Scientist: A tryptophan sits in a loop at the binding site of our target, the anti-CBASS protein Acb1, among tyrosines and a glycine-rich loop.

The target sequence is MKFGYSKLMLDLGSASRIRKAAMKVIEGTEKEKDQAVLDVINIPATELHATLMYDKRNPDIIPDTNRASYKAKVTGVERLGTPGGNYYALVLLCESEGITKRHEELLEQGFKHSWPDLKIHVSLNYGDQVTVAYPIIKEAFEKGYLPTEVTLGAECWNECR

The starting design, a 63-residue minibinder, is MTEEQRERYVRILERFEEEYGSDAASNMTEEEIEALAKENGVSDYPDFAEVYNEFAEDFFEPI

Backbone model:
Amino acid sequence: MKFGYSKLMLDLGSASRIRKAAMKVIEGTEKEKDQAVLDVINIPATELHATLMYDKRNPDIIPDTNRASYKAKVTGVERLGTPGGNYYALVLLCESEGITKRHEELLEQGFKHSWPDLKIHVSLNYGDQVTVAYPIIKEAFEKGYLPTEVTLGAECWNECR
Amino acid sequence: MTEEQRERYVRILERFEEEYGSDAASNMTEEEIEALAKENGVSDYPDFAEVYNEFAEDFFEPI
């Protein structure tokens, strides 16, 4: 069995609050009637997550069992990558002492995260929709409509691609 | 973009990863990519972004 990719799945209640906050920004505006606006969050609610570990180099390390969920503070809205790339993503940035500690525990088990530091984030959109969704989600954050805290977990594991 | 310009842009990204780690480029925000381009005197950002996208092809949460 191969491992390396750990996700903390976003609580569905948290996902619902994020979507409602985005819809609140566009409520009563011309954007509300545009079909493109219906895809403000183009990742399905059941797939929203934060990556805890992504290690392509150590597929044979067997992680210890962990069933914890974590509260994470939503600290910002960013775009990762550049337009036109497969990697272009609109994300919520998060902070969590519990997630950071768990990540460090995984590093101590021998995992090597693919990135230099854990940047805790929940991707909401991939691809060209990022350009359309970013101003809406950013405004939701600036106006205080986004939840200040989300729940992430439990931890699940998959094989890296 | 010319082959020389493409090679220059690849070297900018390679130097960044030599300093910050072999997968560091794949975790950049859009603003960080723009700043790297500006710091290195890139005159054609769309061409740099194209090279970045090819360079960082397996970067984030696959699916």
């Amino acid at each position: 069995m191969k491992f390396g990719y750990s996700k903390l799945m976003l609580d569905l209640g948290s996902a619902s609050r994020i979507r409602k906050a985005a819809m609140k920004v566009i409520e009563g505006t011309e954007k509300e009637k545009d079909q493109a606006v219906l895809d403000v969050i183009n990742i399905p609610a059941t797939e929203l997550h934060a990556t805890l570990m992504y290690d392509k180099r150590n597929p044979d390390i067997i992680p210890d069992t962990n069933r914890a969920s974590y509260k994470a503070k939503v600290t910002g809205v960013e775009r990762l990558g550049t337009p036109g790339g497969n990697y272009y993503a609109l994300v919520l940035l998060c902070e969590s002492e519990g997630i950071t500690k768990r990540h460090e525990e995984l590093l101590e088990q021998g995992f090597k995260h693919s990135w230099p530091d854990l940047k805790i984030h929940v991707s909401l959109n991939y691809g060209d929709q990022v350009t359309v969704a970013y101003p809406i989600i950013k405004e939701a954050f600036e106006k205080g409509y986004l939840p200040t805290e989300v729940t992430l977990g439990a931890e699940c594991w998959n094989e890296c691609r | 973009m010319t082959e020389e310009q493409r090679e220059r842009y690849v070297r900018i990204l390679e130097r960044f990863e030599e300093e910050y780690g072999s997968d560091a480029a794949s975790n950049m925000t859009e603003e960080e990519i723009e700043a790297l381009a500006k710091e290195n005197g890139v005159s054609d950002y769309p061409d740099f972004a194209e090279v970045y996208n090819e360079f960082a092809e397996d970067f984030f949460e696959p699916i």

How does the binder meet that tryptophan?

Colleague: Binder residues S26, N27 and F60 contact the tryptophan, W115, while helices 2 and 3 lie against the target's loop around G81. Every structure and binding change here is a model's prediction, not an observation. Each round mutates the parent sequence, the best binder so far, and is judged against it.

Scientist: The first round makes I33→P and A49→G. What happens?

Colleague: I33, in helix 2, rests against target G81, and A49, in helix 3, grazes target T82. The pair is expected to reduce affinity sharply, and no reliable pose emerges. Proline and glycine both tend to destabilize helices, so either could undermine the scaffold.

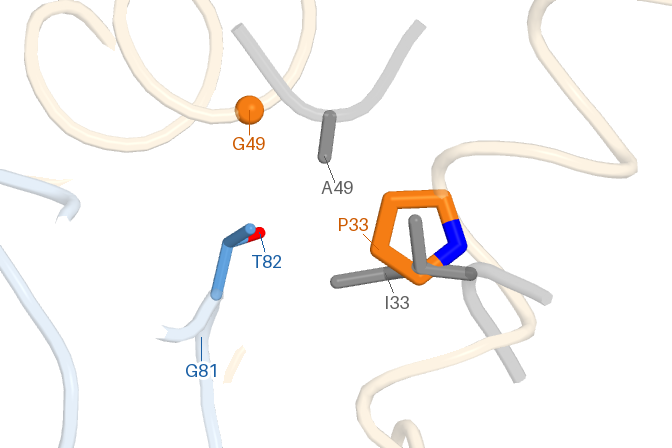
I33→P and A49→G near target G81 and T82, with old side chains gray, new ones orange and target residues blue. These views use one predicted model apiece and draw its polar contacts as dashes; only those that persist from model to model count as bonds in the text.

Scientist: What about A56→V with F59→N, both in helix 3?

Colleague: A56 packs against target Y87, and F59 brushes target W115. The variant ranks about level, so the parent stays. V56 makes no lasting contact, but N59 hydrogen-bonds to target K56, and binder Y52 reaches target G81. Gains and losses may cancel.

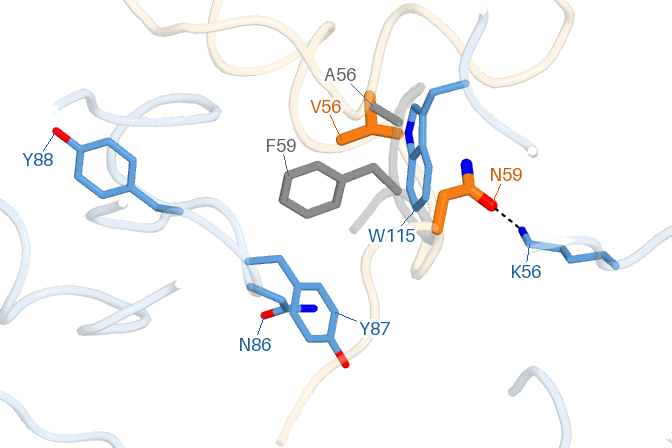
F59→N and A56→V with target K56, Y87 and W115.

Scientist: And A56→G together with E61→D?

Colleague: A56 again starts against target Y87, while E61, in the binder's tail, only skims target Y5. This ranks lower, with an uncertain pose. Glycine removes the methyl group that met the tyrosine and may loosen the helix, but the two mutations can't be separated here.

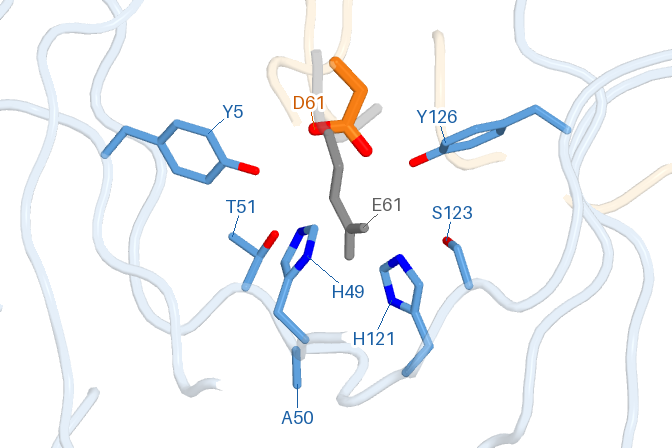
E61→D with target Y5, H121 and Y126.

Scientist: Next come E32→A and A49→S.

Colleague: E32, in helix 2, forms a salt bridge with target K119, and A49 lies at the edge of target T82. Affinity is expected to fall. There is no trustworthy pose to inspect, though alanine cannot pair with lysine and serine is a poorer helix former than alanine.

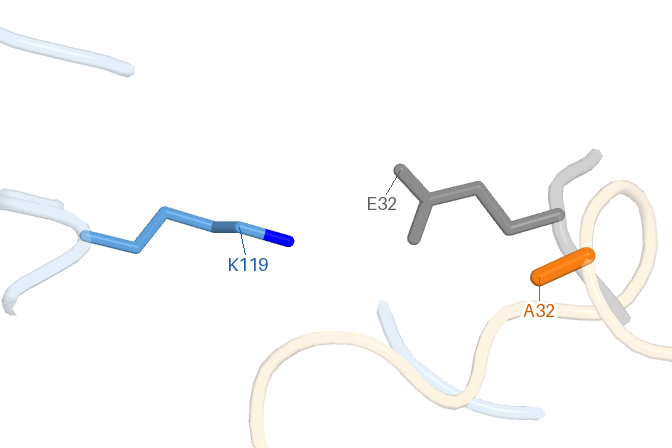
E32→A near target K119, with the variant laid onto the parent's pose.

Scientist: How do Y20→M and F59→M fare?

Colleague: Y20, in helix 1, has a glancing contact with target P116, as F59 does with target W115. The double methionine ranks lower and cannot be placed with confidence. Such light contacts don't explain the loss; perhaps the rings help support the binder's own fold.

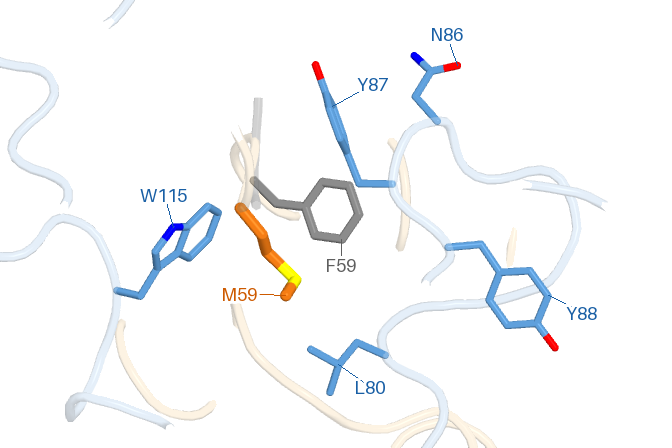
F59→M with target Y87, Y88 and W115.

Scientist: Suppose the tail takes F60→L and E61→H.

Colleague: F60 packs against target Y87 and W115, and E61 is just within reach of target Y5. Expected affinity is essentially unchanged, and neither mutation is kept. L60 only grazes Y87, but H61 settles against W115, possibly standing in for the lost ring. Binder E32 also loses its salt bridge to target K119.

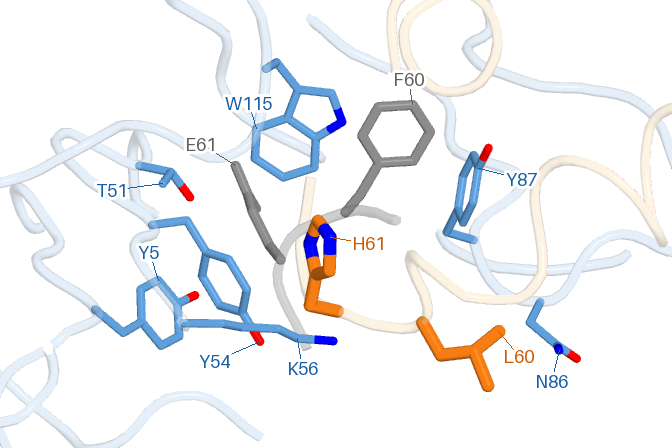
E61→H and F60→L with target Y5, Y87 and W115.

Scientist: What does E32→I do alone?

Colleague: It replaces the glutamate that pairs with target K119. The design ranks far lower, without a dependable pose, and this time one mutation is responsible. A branched hydrocarbon probably suits the lysine's neighborhood poorly. Since the previous round lost the bridge at no net cost, helix stability or the side chain's shape may matter too.

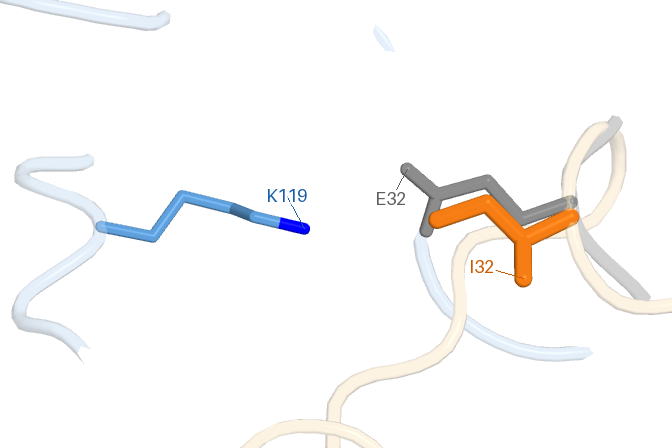
E32→I near target K119, with the variant laid onto the parent's pose.

Scientist: Then we have N27→T and I63→L.

Colleague: N27, in a loop, lies against target W115 and hydrogen-bonds through its backbone to target K119. I63, the last residue, lightly touches target Y5, H49 and Y126. Together the mutations are expected to enhance affinity, and this becomes the parent sequence.

T27 keeps the backbone bond and now packs on target L80. L63 nestles against target Y5, T51 and Y54, with a backbone bond to target S123. Binder F60 gains a backbone bond to target R161, while binder N53 loses its bond to target P83. Threonine's methyl group and leucine's different branching may each fit their nonpolar neighbors better, but neither can take sole credit.

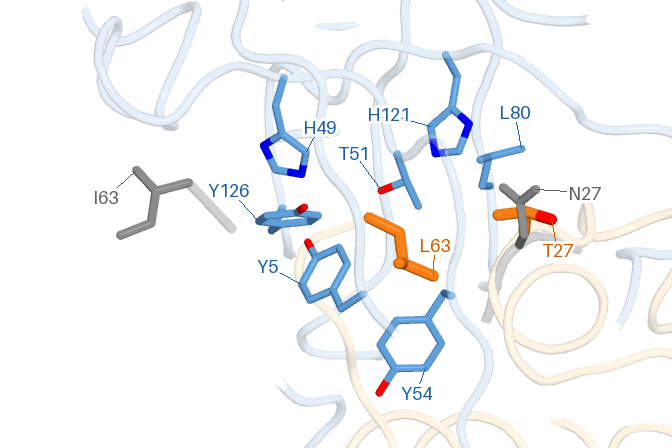
I63→L and N27→T with target Y5, T51, Y54 and L80, the old binder laid onto the new pose.

Scientist: On that parent, what about E61→D by itself?

Colleague: E61 now packs against target Y54. The aspartate version ranks higher and is carried forward. D61 packs against target Y5, Y54 and R161, and hydrogen-bonds to Y54 and the backbone of R161. With the same charge and one less methylene, it probably lets the tail sit closer. Its earlier poor showing may reflect the accompanying A56→G or the different parent.

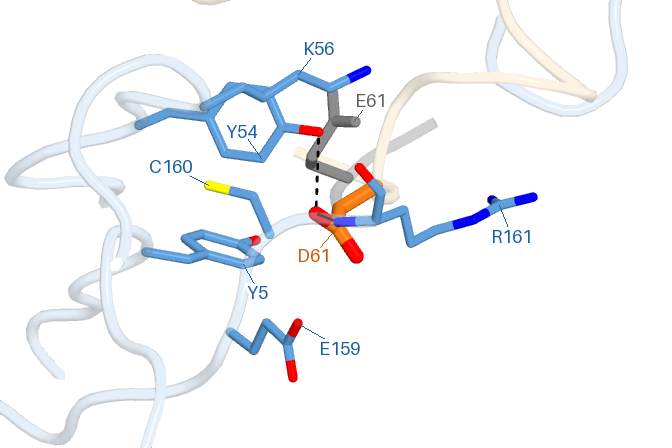
E61→D with target Y5, Y54 and R161.

Scientist: The following round has P62→M and L63→I.

Colleague: P62 packs on target Y87 and Y126, with a backbone bond to target Y5. In this parent's model, L63 only loosely touches target Y5, T51, S123 and nearby residues. The pair is expected to reduce affinity. M62 keeps the packing but loses the bond, even as I63 packs on Y5 and makes a backbone bond to Y126. Proline's rigidity may have held the tail in shape, although the return to isoleucine could also cost something.

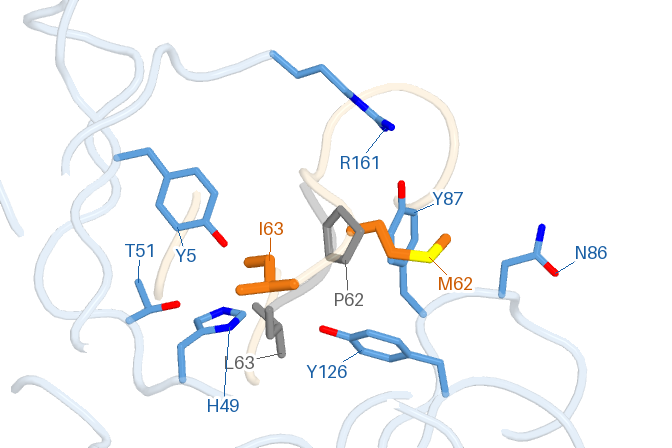
L63→I and P62→M with target Y5, Y87 and Y126.

Scientist: What follows from F16→R with L63→P?

Colleague: F16, in helix 1, packs against target W115 in this parent, and L63 has the same loose contacts. The result ranks much lower, and its pose is unreliable. Arginine puts a charge where an aromatic ring met the tryptophan, and proline constrains the backbone and removes its NH. Either could be responsible.

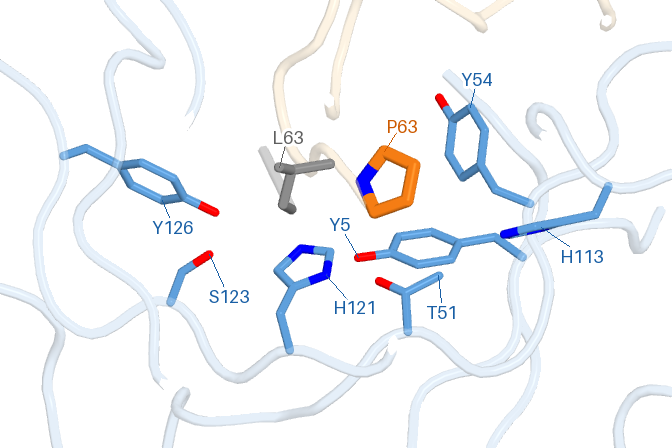
L63→P with target Y5, T51, S123 and Y126.

Scientist: And N53→Q, which adds one methylene?

Colleague: N53, in helix 3, lies against target G85. A large drop in affinity is expected. Yet Q53 hydrogen-bonds to target T82, N86 and Y87, and binder Y52 and A56 gain packing. Meanwhile binder E57 loses contacts with target N86 and R161, and binder D61 loses its bond to R161's backbone. The longer side chain may shift the helix and tail, so extra local contacts need not mean a better interface.

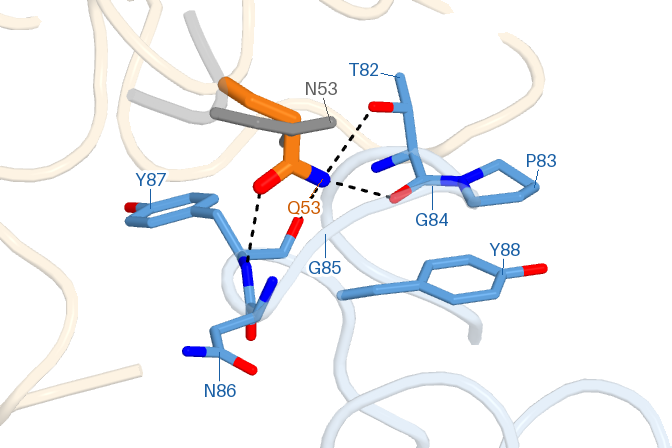
N53→Q with the target loop from T82 to Y88.

Scientist: Where do T27→F and E30→R land?

Colleague: T27 packs on target L80 and makes a backbone bond to target K119. E30, in helix 2, bonds backbone to backbone with target G81 and also hydrogen-bonds to target T82. The variant ranks far lower, leaving no credible pose. Phenylalanine may be too bulky, and arginine reverses the charge while replacing a hydrogen-bond acceptor with a donor.

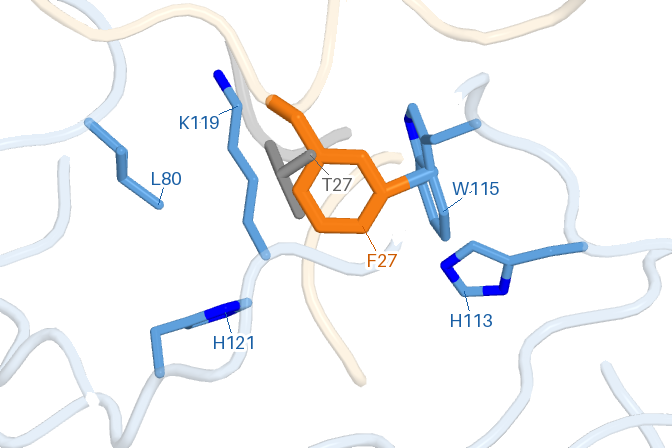
T27→F with target L80, W115 and K119.

Scientist: What about F60→L on its own?

Colleague: Here F60 engages target R161 through a backbone hydrogen bond. The ranking hardly moves, so the parent is retained. L60 keeps that bond, which plausibly explains the tolerance. New packing by binder D23 on target Y54 and binder L63 on target T51 brings no clear benefit.

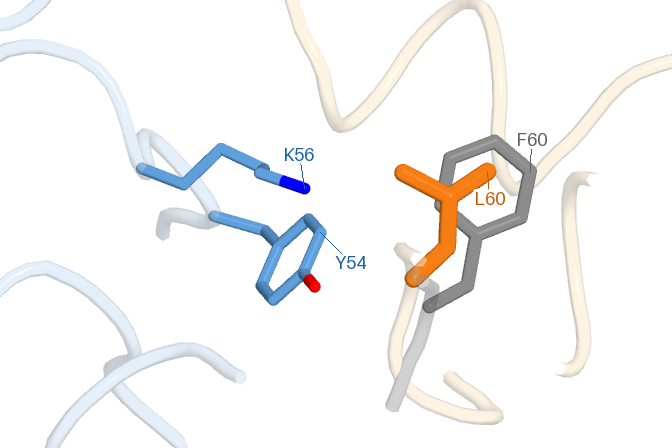
F60→L with target Y54 and K56.

Scientist: How about S22→G and A56→I?

Colleague: S22, in the loop after helix 1, presses against target Y54 and K56, while binder A56 now scarcely reaches target Y87. This combination is expected to enhance affinity and becomes the parent sequence.

I56 packs against Y87, and G22 only brushes target Y54, H113 and S114. Binder D23 gains packing on Y54, binder E17 a backbone bond to target R57, and binder E57 a bond to target N86's backbone. Isoleucine may span a gap that valine did not in an earlier parent, and glycine may let the loop settle. Their shares are unknown.

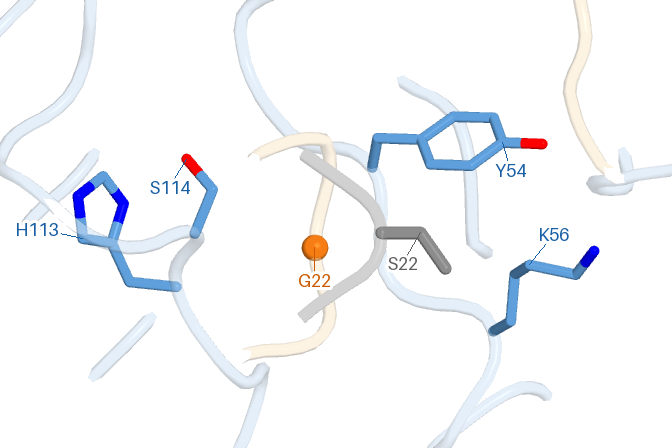
S22→G with target Y54, K56, H113 and S114.

Scientist: And D23→E with S26→M in that same loop?

Colleague: D23 packs on target Y54 and hydrogen-bonds to target S114, whereas S26 has no consistent partner. Expected affinity stays about the same, and the parent stands. E23 shifts its hydrogen bond to target H113, and M26 reaches target Y87. However, binder E17 loses its bond to target R57, and binder A24 leaves S114. It looks like an even trade.

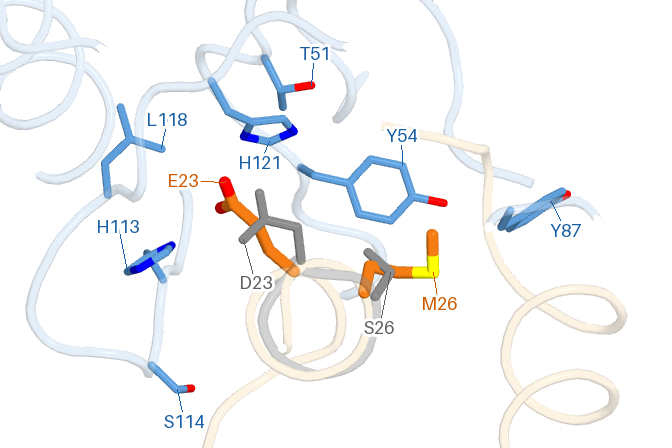
D23→E and S26→M with target Y54, Y87, H113 and S114.

Scientist: Which design is best overall?

Colleague: The one carrying S22→G, N27→T, A56→I, E61→D and I63→L. It ranks far higher than the start, and its predicted interface is confident.

Its sequence is MTEEQRERYVRILERFEEEYGGDAASTMTEEEIEALAKENGVSDYPDFAEVYNEFIEDFFDPL

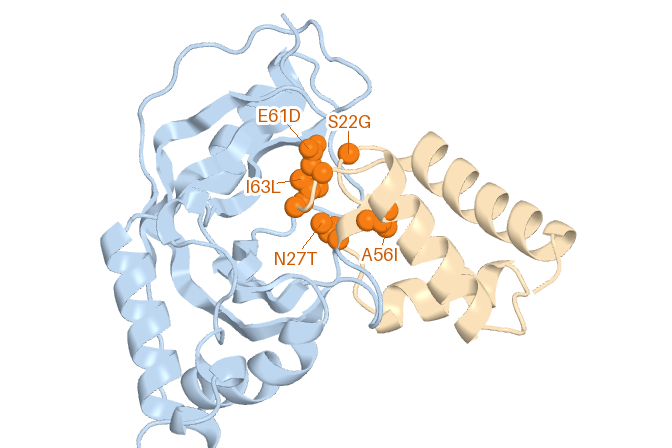
The final complex, with the target pale blue, the binder pale orange and side chains that differ from the start as orange spheres.

Scientist: So what does this target want from a binder?

Colleague: The predictions favor a tail fitted among target Y5, Y54, Y126 and R161. That means a short acid at binder position 61, the best-isolated gain, followed by proline and leucine. Position 60 accepts phenylalanine or leucine.

They also favor binder E32 opposite target K119 and the compact N53 against target G85. With less certainty, because these were changed in pairs, they favor binder T27 against target L80, I56 against target Y87, a flexible G22, E30 and I33 along target G81 and T82, and aromatic residues at binder positions 16 and 20 near target W115.

They disfavor isoleucine at binder position 32 and glutamine at 53. Paired mutations also caution against proline or glycine inside the helices, bulk at 27, arginine at 16 or 30, and proline at 63. A new contact appears worthwhile only when the rest of the interface stays seated.